# Side-chain replacements in a minibinder against tRNA pseudouridine synthase C

The binder covers a surface of bacterial tRNA pseudouridine synthase C formed by several loops and the helices beside them. Hydrophobic side chains lie in its middle, with arginines around them.

Target sequence: MPLSILYKDEDLVVIDKPPGLLVHRTDLDRRIQQVAMQRLRNQLGQPVFVVHRLDRGTSGVLLFALHREAARFLINEFQQRRVKKEYTALVRGYTDDCGEIDTPLYEKLDPICDAQADPNKAPQTALTEYKTLDRIELPCAVGRYATARYSLVRINPHTGRRHQIRRHFNYLSHPVIGDTTHGDHRHNRFFREQLGIDRMLLMSNRLEIRHPSSLDTLTVELPTEDLCNFSHLQEIAERHKRVG

Starting binder sequence: MSKKMTLQIGNIIITVEGNKVTKEEVEDPDSSLSDEEQLEKLEEMVDSLDDDSAKQQILLILVDHGHDEFLEFLL

Predicted starting complex, target first:
């Protein structure tokens, strides 16, 4: 099955990485990315060079270089944090209209309160900004309530720690839906079994880079609607209100 | 638990300790590891890092020293 190409020139290619590019369960993140890279190499008939990655469950904009000089340039742009990244996610609960999450992230994934009590630990600085795009209430009977709240959020990470968005939103008590590591399995089950949604609802929807040859800004983006059929979820929410 | 990892590829030694990546250039190449074994070690080093900037530092070291053949398989 061919990968969706969002942009291609002589220096680089950008794909729409599918969620659940499934190497069956127990596969490592690098195995999934390795499969996508091999498929892309076969599809294009030329070598491709990884310059950044997305988590296995994350979908969306993924960039590859097509030659060594572009790879060197782009890797340096990512390493110097000159690349602008934007994600869309569906999370449990109603988030504030906007916010910043600057909780440091540790290699051991320790609770943040323990990390703040030890100033000699080397905490990894982390910064994630978000804006809430919309909120819905669905008939998910979890705990004491017959319904549950969810938010569609636009997310701009300014650092690149392992699972940063997923860990930061878990810290806020607004875990990403479909996240099997940092999420809430009861809400994930509702989405899977009642709504037919069995993926992590986190998508890289916009990447802004400096082009390796022209040095002009190149922006590649996907509509936020590609994350999930949010209008269908809104219809379910409205139908539930009329019956109830 | 030790997080120090060291690998020699040709004339460079890459060391990872925590999220710190360093390199050292040496005159005598050591190729006791096959390319596959070197890649496995590199993957382990990259996976041990919790910071994208540190991972990309390894990639830059490889490119700068003519070992960009590994970039197809890392990350």
């Amino acid at each position: 099955m061919p990968l969706s190409i969002l942009y291609k020139d002589e220096d680089l290619v950008v794909i729409d990485k599918p969620p659940g590019l499934l190497v069956h369960r127990t596969d490592l993140d690098r195995r999934i990315q390795q499969v996508a890279m091999q498929r892309l190499r076969n599809q294009l008939g030329q070598p491709v060079f990884v310059v950044h990655r997305l988590d296995r469950g994350t979908s969306g904009v993924l960039l590859f270089a097509l030659h060594r000089e572009a790879a060197r340039f782009l890797i340096n742009e990512f390493q110097q944090r000159r690349v602008k990244k934007e994600y869309t996610a569906l999370v449990r609960g109603y988030t504030d209209d906007c916010g910043e999450i600057d909780t440091p992230l540790y290699e051991k994934l320790d609770p943040i309160c323990d990390a703040q009590a030890d100033p000699n630990k080397a905490p990894q600085t982390a910064l994630t900004e978000y804006k809430t795009l919309d909120r819905i209430e669905l008939p998910c009977a979890v705990g004491r309530y017959a319904t549950a709240r969810y938010s569609l959020v636009r997310i701009n990470p300014h650092t690149g720690r392992r699972h940063q968005i997923r860990r930061h939103f878990n810290y806020l008590s607004h875990p990403v839906i479909g996240d099997t590591t940092h999420g809430d399995h009861r809400h994930n089950r509702f989405f899977r079994e009642q709504l037919g949604i069995d993926r992590m609802l986190l998508m890289s929807n916009r990447l802004e880079i400096r082009h390796p040859s022209s040095l002009d800004t190149l922006t590649v983006e996907l509509p936020t609607e590609d994350l999930c059929n949010f209008s269908h979820l809104q219809e379910i929410a409205e139908r539930h209100k009329r019956v109830g | 638990m030790s997080k120090k990892m060291t690998l020699q590829i040709g004339n460079i030694i890459i060391t990872v300790e925590g999220n710190k990546v360093t390199k050292e250039e040496v005159e005598d190449p050591d190729s006791s590891l096959s390319d596959e074994e070197q890649l496995e070690k590199l993957e382990e080093m990259v996976d041990s890092l919790d910071d994208d900037s540190a991972k990309q530092q390894i990639l830059l070291i490889l490119v700068d020293h003519g070992h960009d053949e590994f970039l197809e398989f890392l990350l």

All structures and binding effects described here are computed predictions, plausible but unmeasured. Each candidate is built on, and compared with, the best design so far, called the baseline. The first baseline is the 75-residue starting binder, whose position on the target is uncertain.

## The first helix and the C-terminal end

For binding to the target, S48E is predicted to be inconsequential. The new glutamate, at the end of the binder's first helix, finds no lasting partner on the target. The baseline is unchanged.

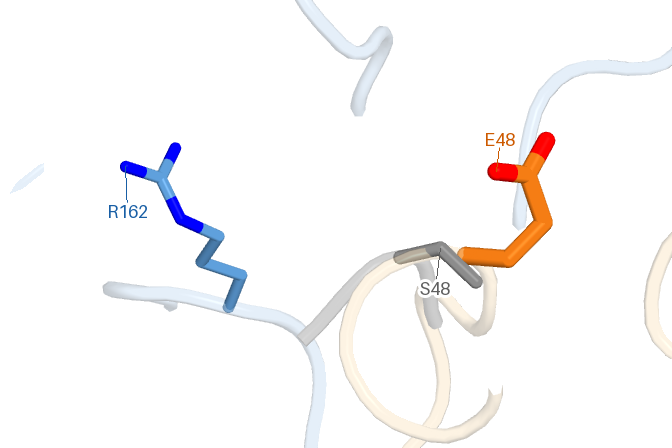
The S48E site near target Arg162, with the old side chain in gray, the new one in orange and target residues in blue. The close-ups each come from a single predicted structure, whose polar contacts are dashed; the text goes by what most predictions agree on, which may be fewer bonds.

With mutant E43L/E72Q/L75N, predicted target binding is diminished. The replacements remove negative charges from the first and third helices and make the C-terminal residue polar. Neither this candidate nor the baseline docks reliably, so contacts cannot explain the decline.

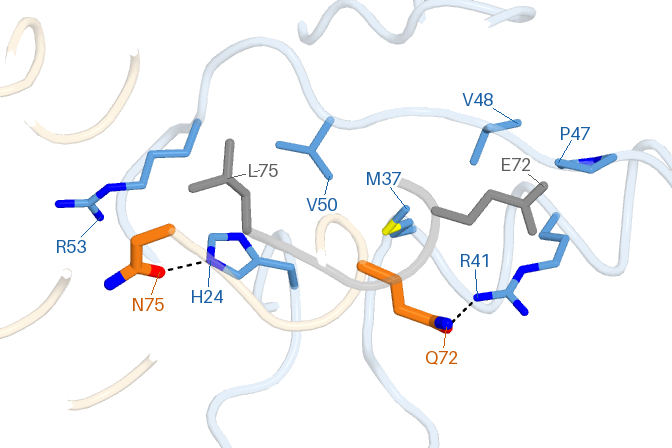
L75N and E72Q, with target residues including Met37, Arg41, Val50 and Arg53.

E72D seems not to matter for predicted binding. The shorter acid in the third helix packs against target Arg41 and forms a salt bridge with it. This pairing brings no evident advantage, and Glu72 stays in the binder.

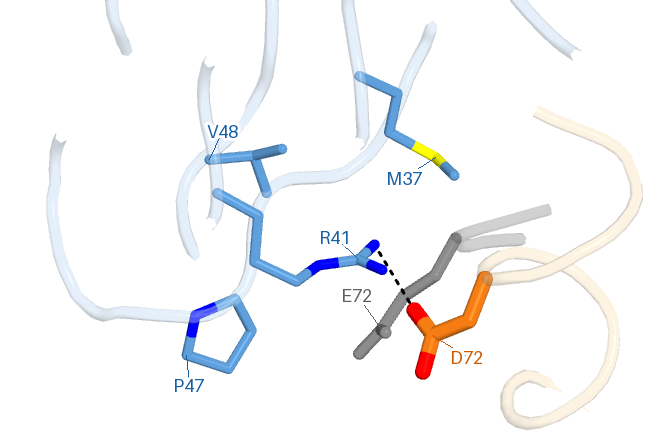
E72D beside target Met37, Arg41, Pro47 and Val48.

Next to the baseline, the L75F variant is predicted to bind the target better. Where the terminal leucine had no dependable placement, phenylalanine rests on target Val50, His52 and Arg53. Its broad, flat ring probably offers a good surface for both the valine and the planar histidine and arginine groups. This candidate becomes the baseline.

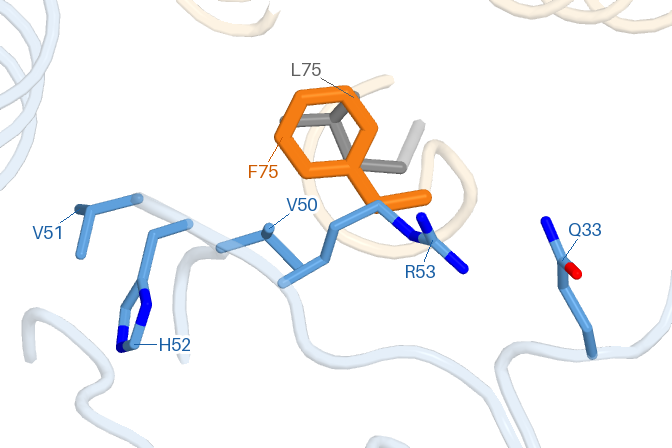
L75F with target Gln33 and the stretch from Val50 to Arg53.

## The central loop and the second and third helices

For binding to the target, N19D/L49I/K55F is predicted to be highly beneficial. In the second helix, binder Lys55 sat near the like charge of target Arg53, whereas Phe55 packs on that arginine and on target His52. In the preceding loop, Leu49 only grazed target Lys121, whereas the backbone of Ile49 hydrogen-bonds to target Arg53. Binder Asp19 keeps the asparagine's hydrogen bond to target Gln124, although it lies near the negative charge of target Glu107.

The pose also shifts. The binder's Val46 backbone bonds to target Arg53, its Asp50 engages target Lys108 and Arg162, and its Phe75 now lies on target Met37, while links to target Arg81 and Gln79 are lost. Exchanging repulsion for aromatic packing is an attractive explanation, but no replacement is tested alone. All three enter the baseline.

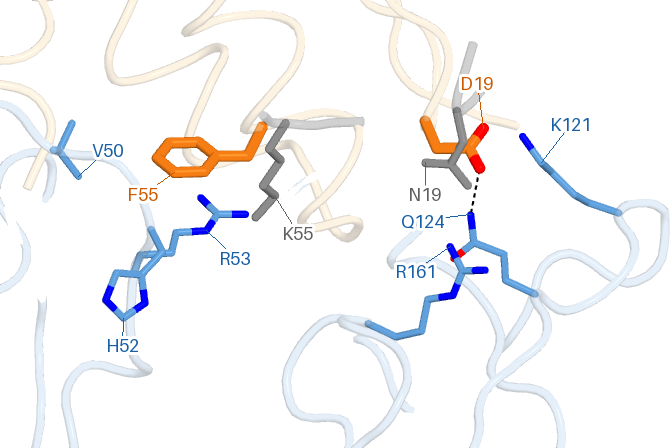
N19D and K55F, with target residues including His52, Arg53 and Gln124.

With mutant D51V/F73I/F75I, predicted target binding is diminished. Binder Val51 still touches target Arg161 but cannot form the aspartate's salt bridge. Ile73 gains only glancing contact with target Met37 and Arg41, and Ile75 loses the phenylalanine's packing on Met37. Binder Asp19 also releases target Gln124. The lost charge pair and the lost terminal ring may both contribute, and the baseline stands.

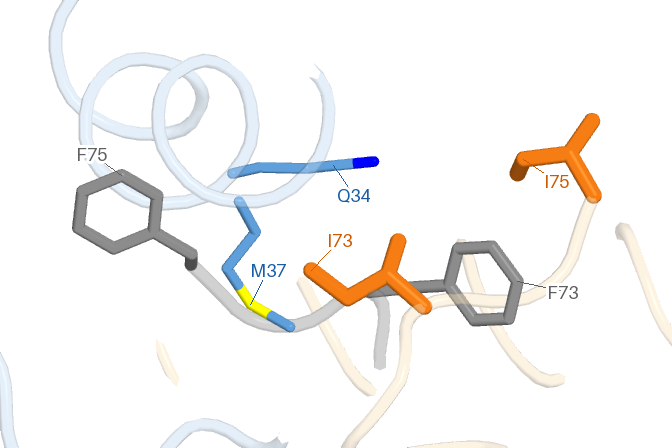
F75I and F73I near target Gln34 and Met37, with the old binder superimposed on the new pose.

L59M/E72D seems to hurt predicted binding severely. Binder Leu59, in the second helix, fits against target Val50, Val51 and Ile75, while methionine retains only Ile75. Binder Asp72 preserves the salt bridge to target Arg41 but loses the glutamate's packing on target Pro47 and Phe49. New contacts with target Gln79 and His24 do not compensate. E72D alone was neutral, which casts suspicion on the methionine, but that comparison involved a binder without a settled pose. Neither replacement is kept.

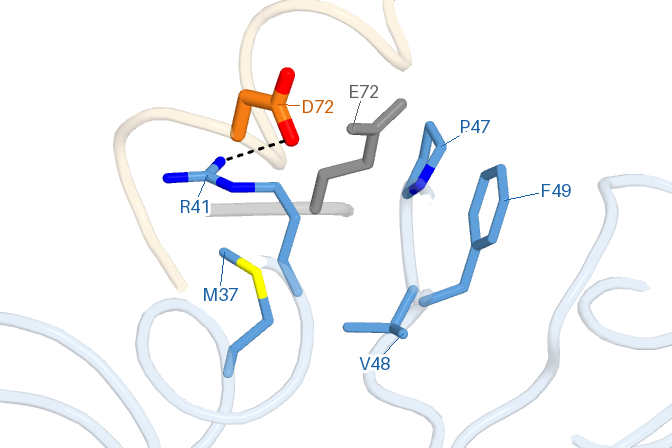
E72D with target residues including Arg41, Pro47 and Phe49.

Next to the baseline, the E40D/E43Q/V63E variant is predicted to bind the target worse. Binder position 40 remains out of contact, and Gln43 settles against target Arg30, which the glutamate only brushed. Glu63 retains the valine's contacts with target Arg68 and Arg72 and adds salt bridges to both. These look favorable, but binder Asp52 loses its salt bridge to target Arg53, which may outweigh them. The candidate is set aside.

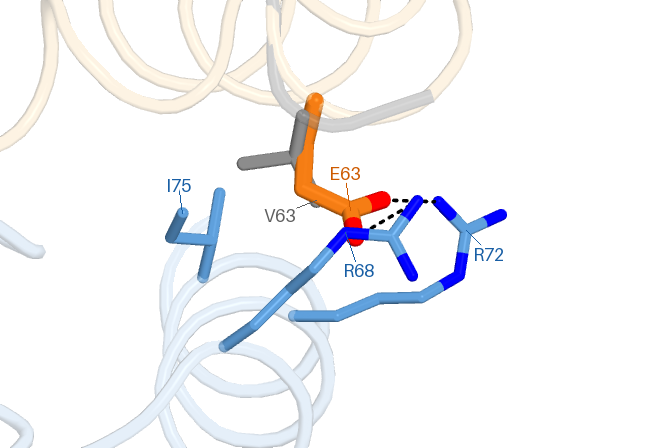
V63E facing target Arg68, Arg72 and Ile75.

For binding to the target, D52Y/E72S is predicted to be very harmful. At the start of the second helix, Tyr52 keeps the backbone bond to target Gly160, packs on target Arg162 and hydrogen-bonds to target Asp55, but the aspartate's salt bridge to target Arg53 is gone. The binder's Val46 backbone loses that arginine too. Ser72 bonds to the backbone of target Val48, giving up the glutamate's contacts with target Arg41, Pro47 and Phe49. The new hydrogen bonds appear to be poor substitutes, and both acids stay.

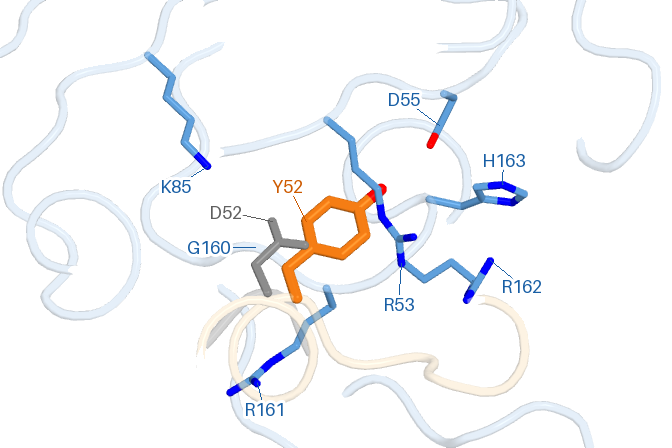
D52Y among target residues including Arg53, Asp55, Gly160 and Arg162.

With mutant D19E/I49Q/L59D, predicted target binding is greatly diminished. The binder no longer has a reliable pose, so no new contacts can be assigned. Putting a carboxylate where Leu59 met target Val50, Val51 and Ile75 is a likely cause, since burying an unpaired charge is costly. The loop replacements may also contribute, and none of the three is retained.

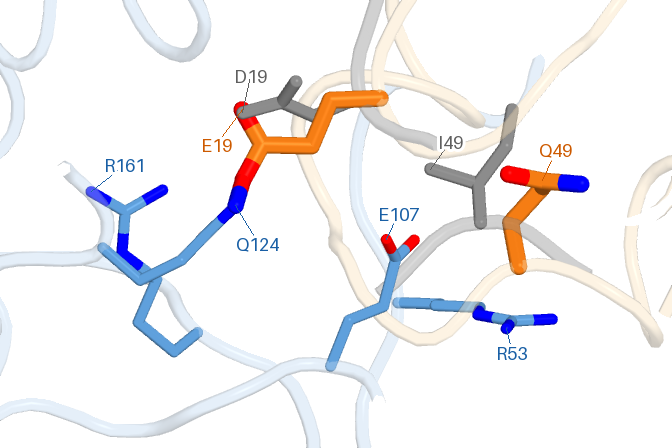
D19E and I49Q with target Arg53, Glu107, Gln124 and Arg161.

D68Y seems to hurt predicted binding. Binder Asp68, in the third helix, forms a salt bridge with target Arg68. Tyrosine still packs on the arginine and reaches target Phe49, but it supplies no charge, and binder Val63 loses its own hold on that arginine. New contacts with target Gln79 do not offset this. The site apparently suits a small acid better than a large ring, and Asp68 remains.

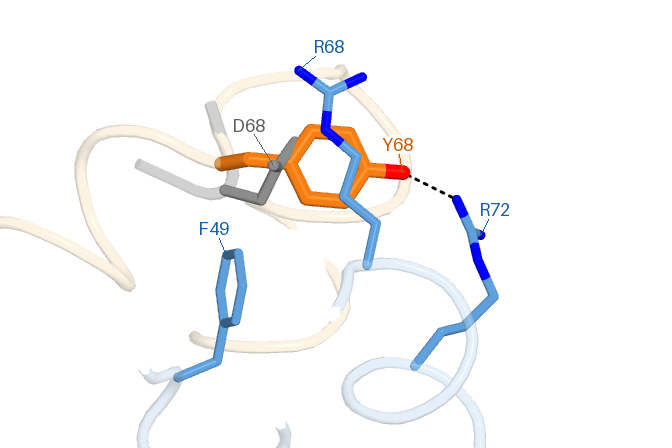
D68Y with target Phe49, Arg68 and Arg72.

Next to the baseline, the V63A/D64E/D68Q variant is predicted to bind the target much worse. In the baseline, binder Val63 packs on target Arg68 and Arg72, Asp64 pairs with Arg72, and Asp68 pairs with Arg68. Shrinking the first, lengthening the second and neutralizing the third leaves the docking uncertain. This suggests that the cluster matters as a whole, and it is left as it was.

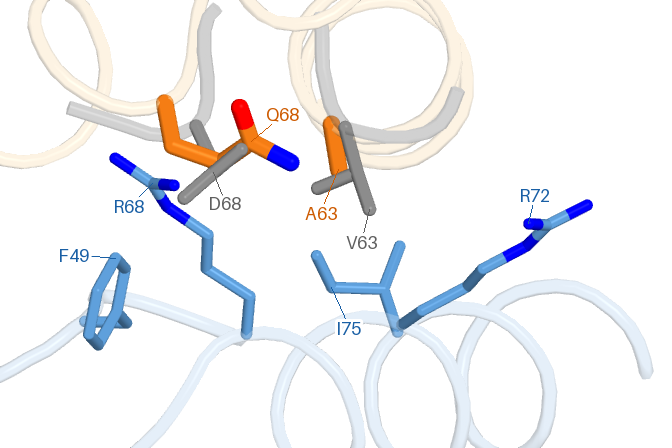
V63A and D68Q with target Phe49, Arg68, Arg72 and Ile75.

## The first helix, third strand and third helix

For binding to the target, E40F/E43K is predicted to be beneficial. Like the glutamate before it, binder Phe40 has no persistent target contact. Glu43 skimmed target Arg30, whereas Lys43 lies near target Arg25, a nominally repulsive arrangement. These local contacts do not explain the gain. The effect may be indirect, because binder Phe73 now packs on target Arg41 and binder Leu74 on target Val50. Both replacements join the baseline.

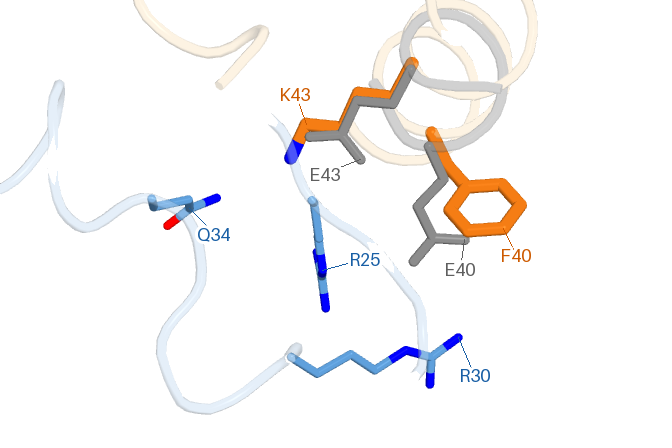
E43K and E40F with target Arg25, Arg30 and Gln34.

With mutant T22E, predicted target binding is preserved. Neither threonine nor glutamate at this position in the binder's third strand engages the target, which probably explains why the added charge is tolerated. The baseline keeps Thr22.

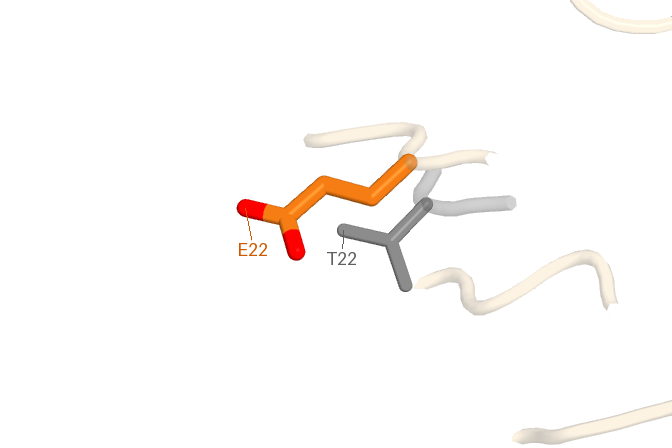
The T22E site, with no target residue close enough to be drawn.

T22E/Q38I/F40E seems not to matter for predicted binding. None of these binder positions holds a contact before or after replacement, though binder Phe75 slips off target Met37. Restoring Glu40 at no apparent cost hints that the earlier gain does not depend on Phe40. The baseline is unchanged.

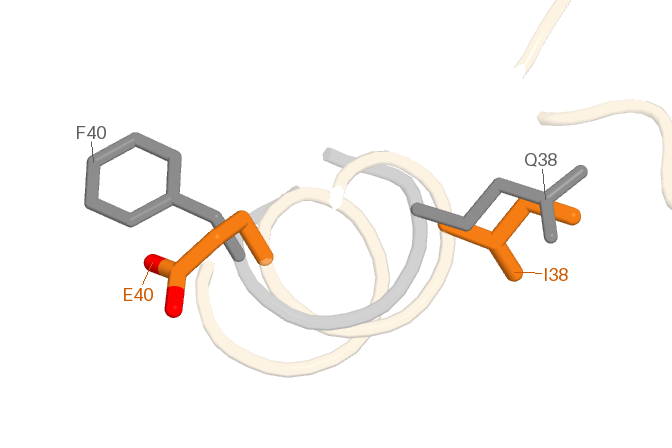
F40E and Q38I, with no target residue near enough to be shown.

Next to the baseline, the L71Y/E72V variant is predicted to bind the target worse. Binder Leu71 packs on target Phe49 and Val50 and makes a backbone-to-backbone hydrogen bond with Val50. Tyrosine keeps the packing and reaches target Ile75, but its bond to Val50 no longer joins the two backbones. Val72 keeps target Phe49 and loses Pro47. Elsewhere, the binder gains contacts with target Thr26, Asp27 and Gln79 but loses those of Phe55 with target His52, Val46 with target Arg53 and Ser2 with target Glu107. The larger ring may nudge the binder out of register, although it is not tested alone. The candidate is not adopted.

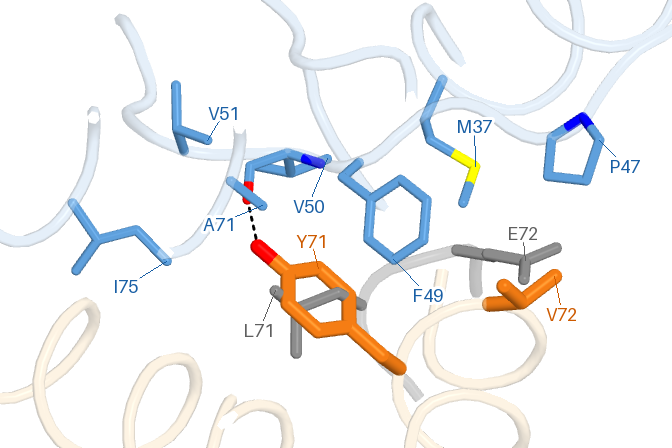
L71Y and E72V with target residues including Pro47, Phe49, Val50 and Ile75.

For binding to the target, K23S/F40E/K41M is predicted to be inconsequential. These strand and helix positions of the binder have no stable target partner in either form, and Phe40 again appears dispensable. The baseline stands.

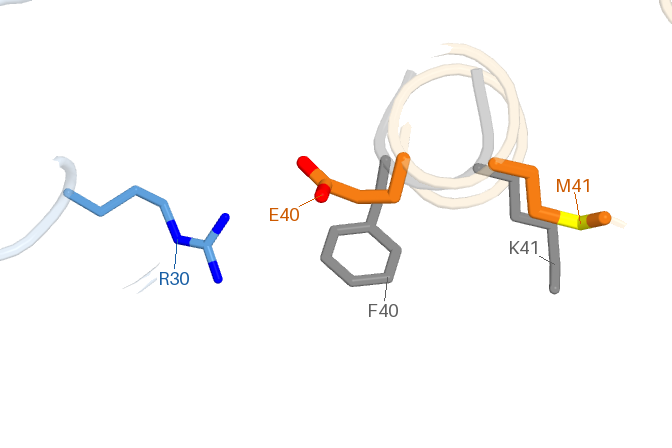
F40E and K41M, with target Arg30.

## The complete interface

The best design carries N19D/E40F/E43K/L49I/K55F/L75F. It has a confidently modelled interface and is predicted to bind far better than the starting binder.

Final binder sequence: MSKKMTLQIGNIIITVEGDKVTKEEVEDPDSSLSDEEQLFKLKEMVDSIDDDSAFQQILLILVDHGHDEFLEFLF

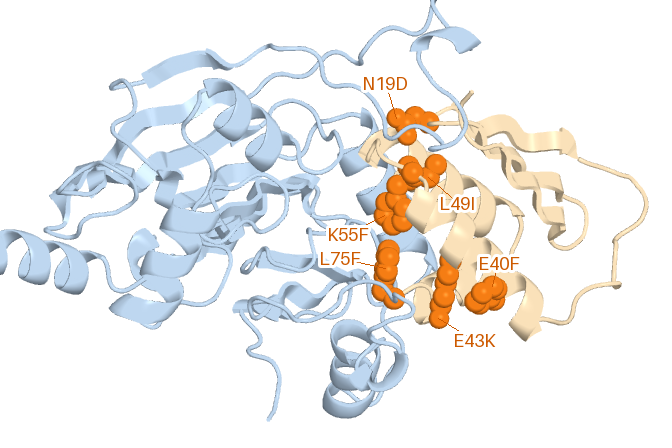
The whole final complex, with the target in pale blue, the binder in pale orange and the side chains that differ from the start as orange spheres.

The predictions favor a hydrophobic center over the target's Phe49 to Arg53 loop and Ile75. Binder Phe55 covers target His52 and Arg53, Leu59 fits target Val50, Val51 and Ile75, and Leu71 lies on target Phe49 and Val50. At the C-terminus, Phe75 spans target Val23, His24, Met37 and Val50. Aromatic rings appear to suit binder positions 55 and 75, and leucines 59 and 71.

Around this center, the predictions favor acids matched to particular arginines. Binder Asp50 pairs with target Arg162, Asp51 with Arg161, Asp52 with Arg53, Asp64 with Arg72 and Asp68 with Arg68. Target Arg53 also bonds to the binder backbone at Val46 and Ile49, while binder Val63 packs on target Arg68 and Arg72, and binder Glu72 on target Pro47 and Phe49.

The computed results argue against removing the paired acids, placing a charge at binder position 59, or shortening Glu72 in the docked pose. They also caution against adding bulk or salt bridges at the expense of existing contacts. Binder positions 22, 23, 38, 40 and 41 appear tolerant. Most of these preferences are inferred from combined replacements, with the most direct support for Phe75 and Asp68, which are each tested alone.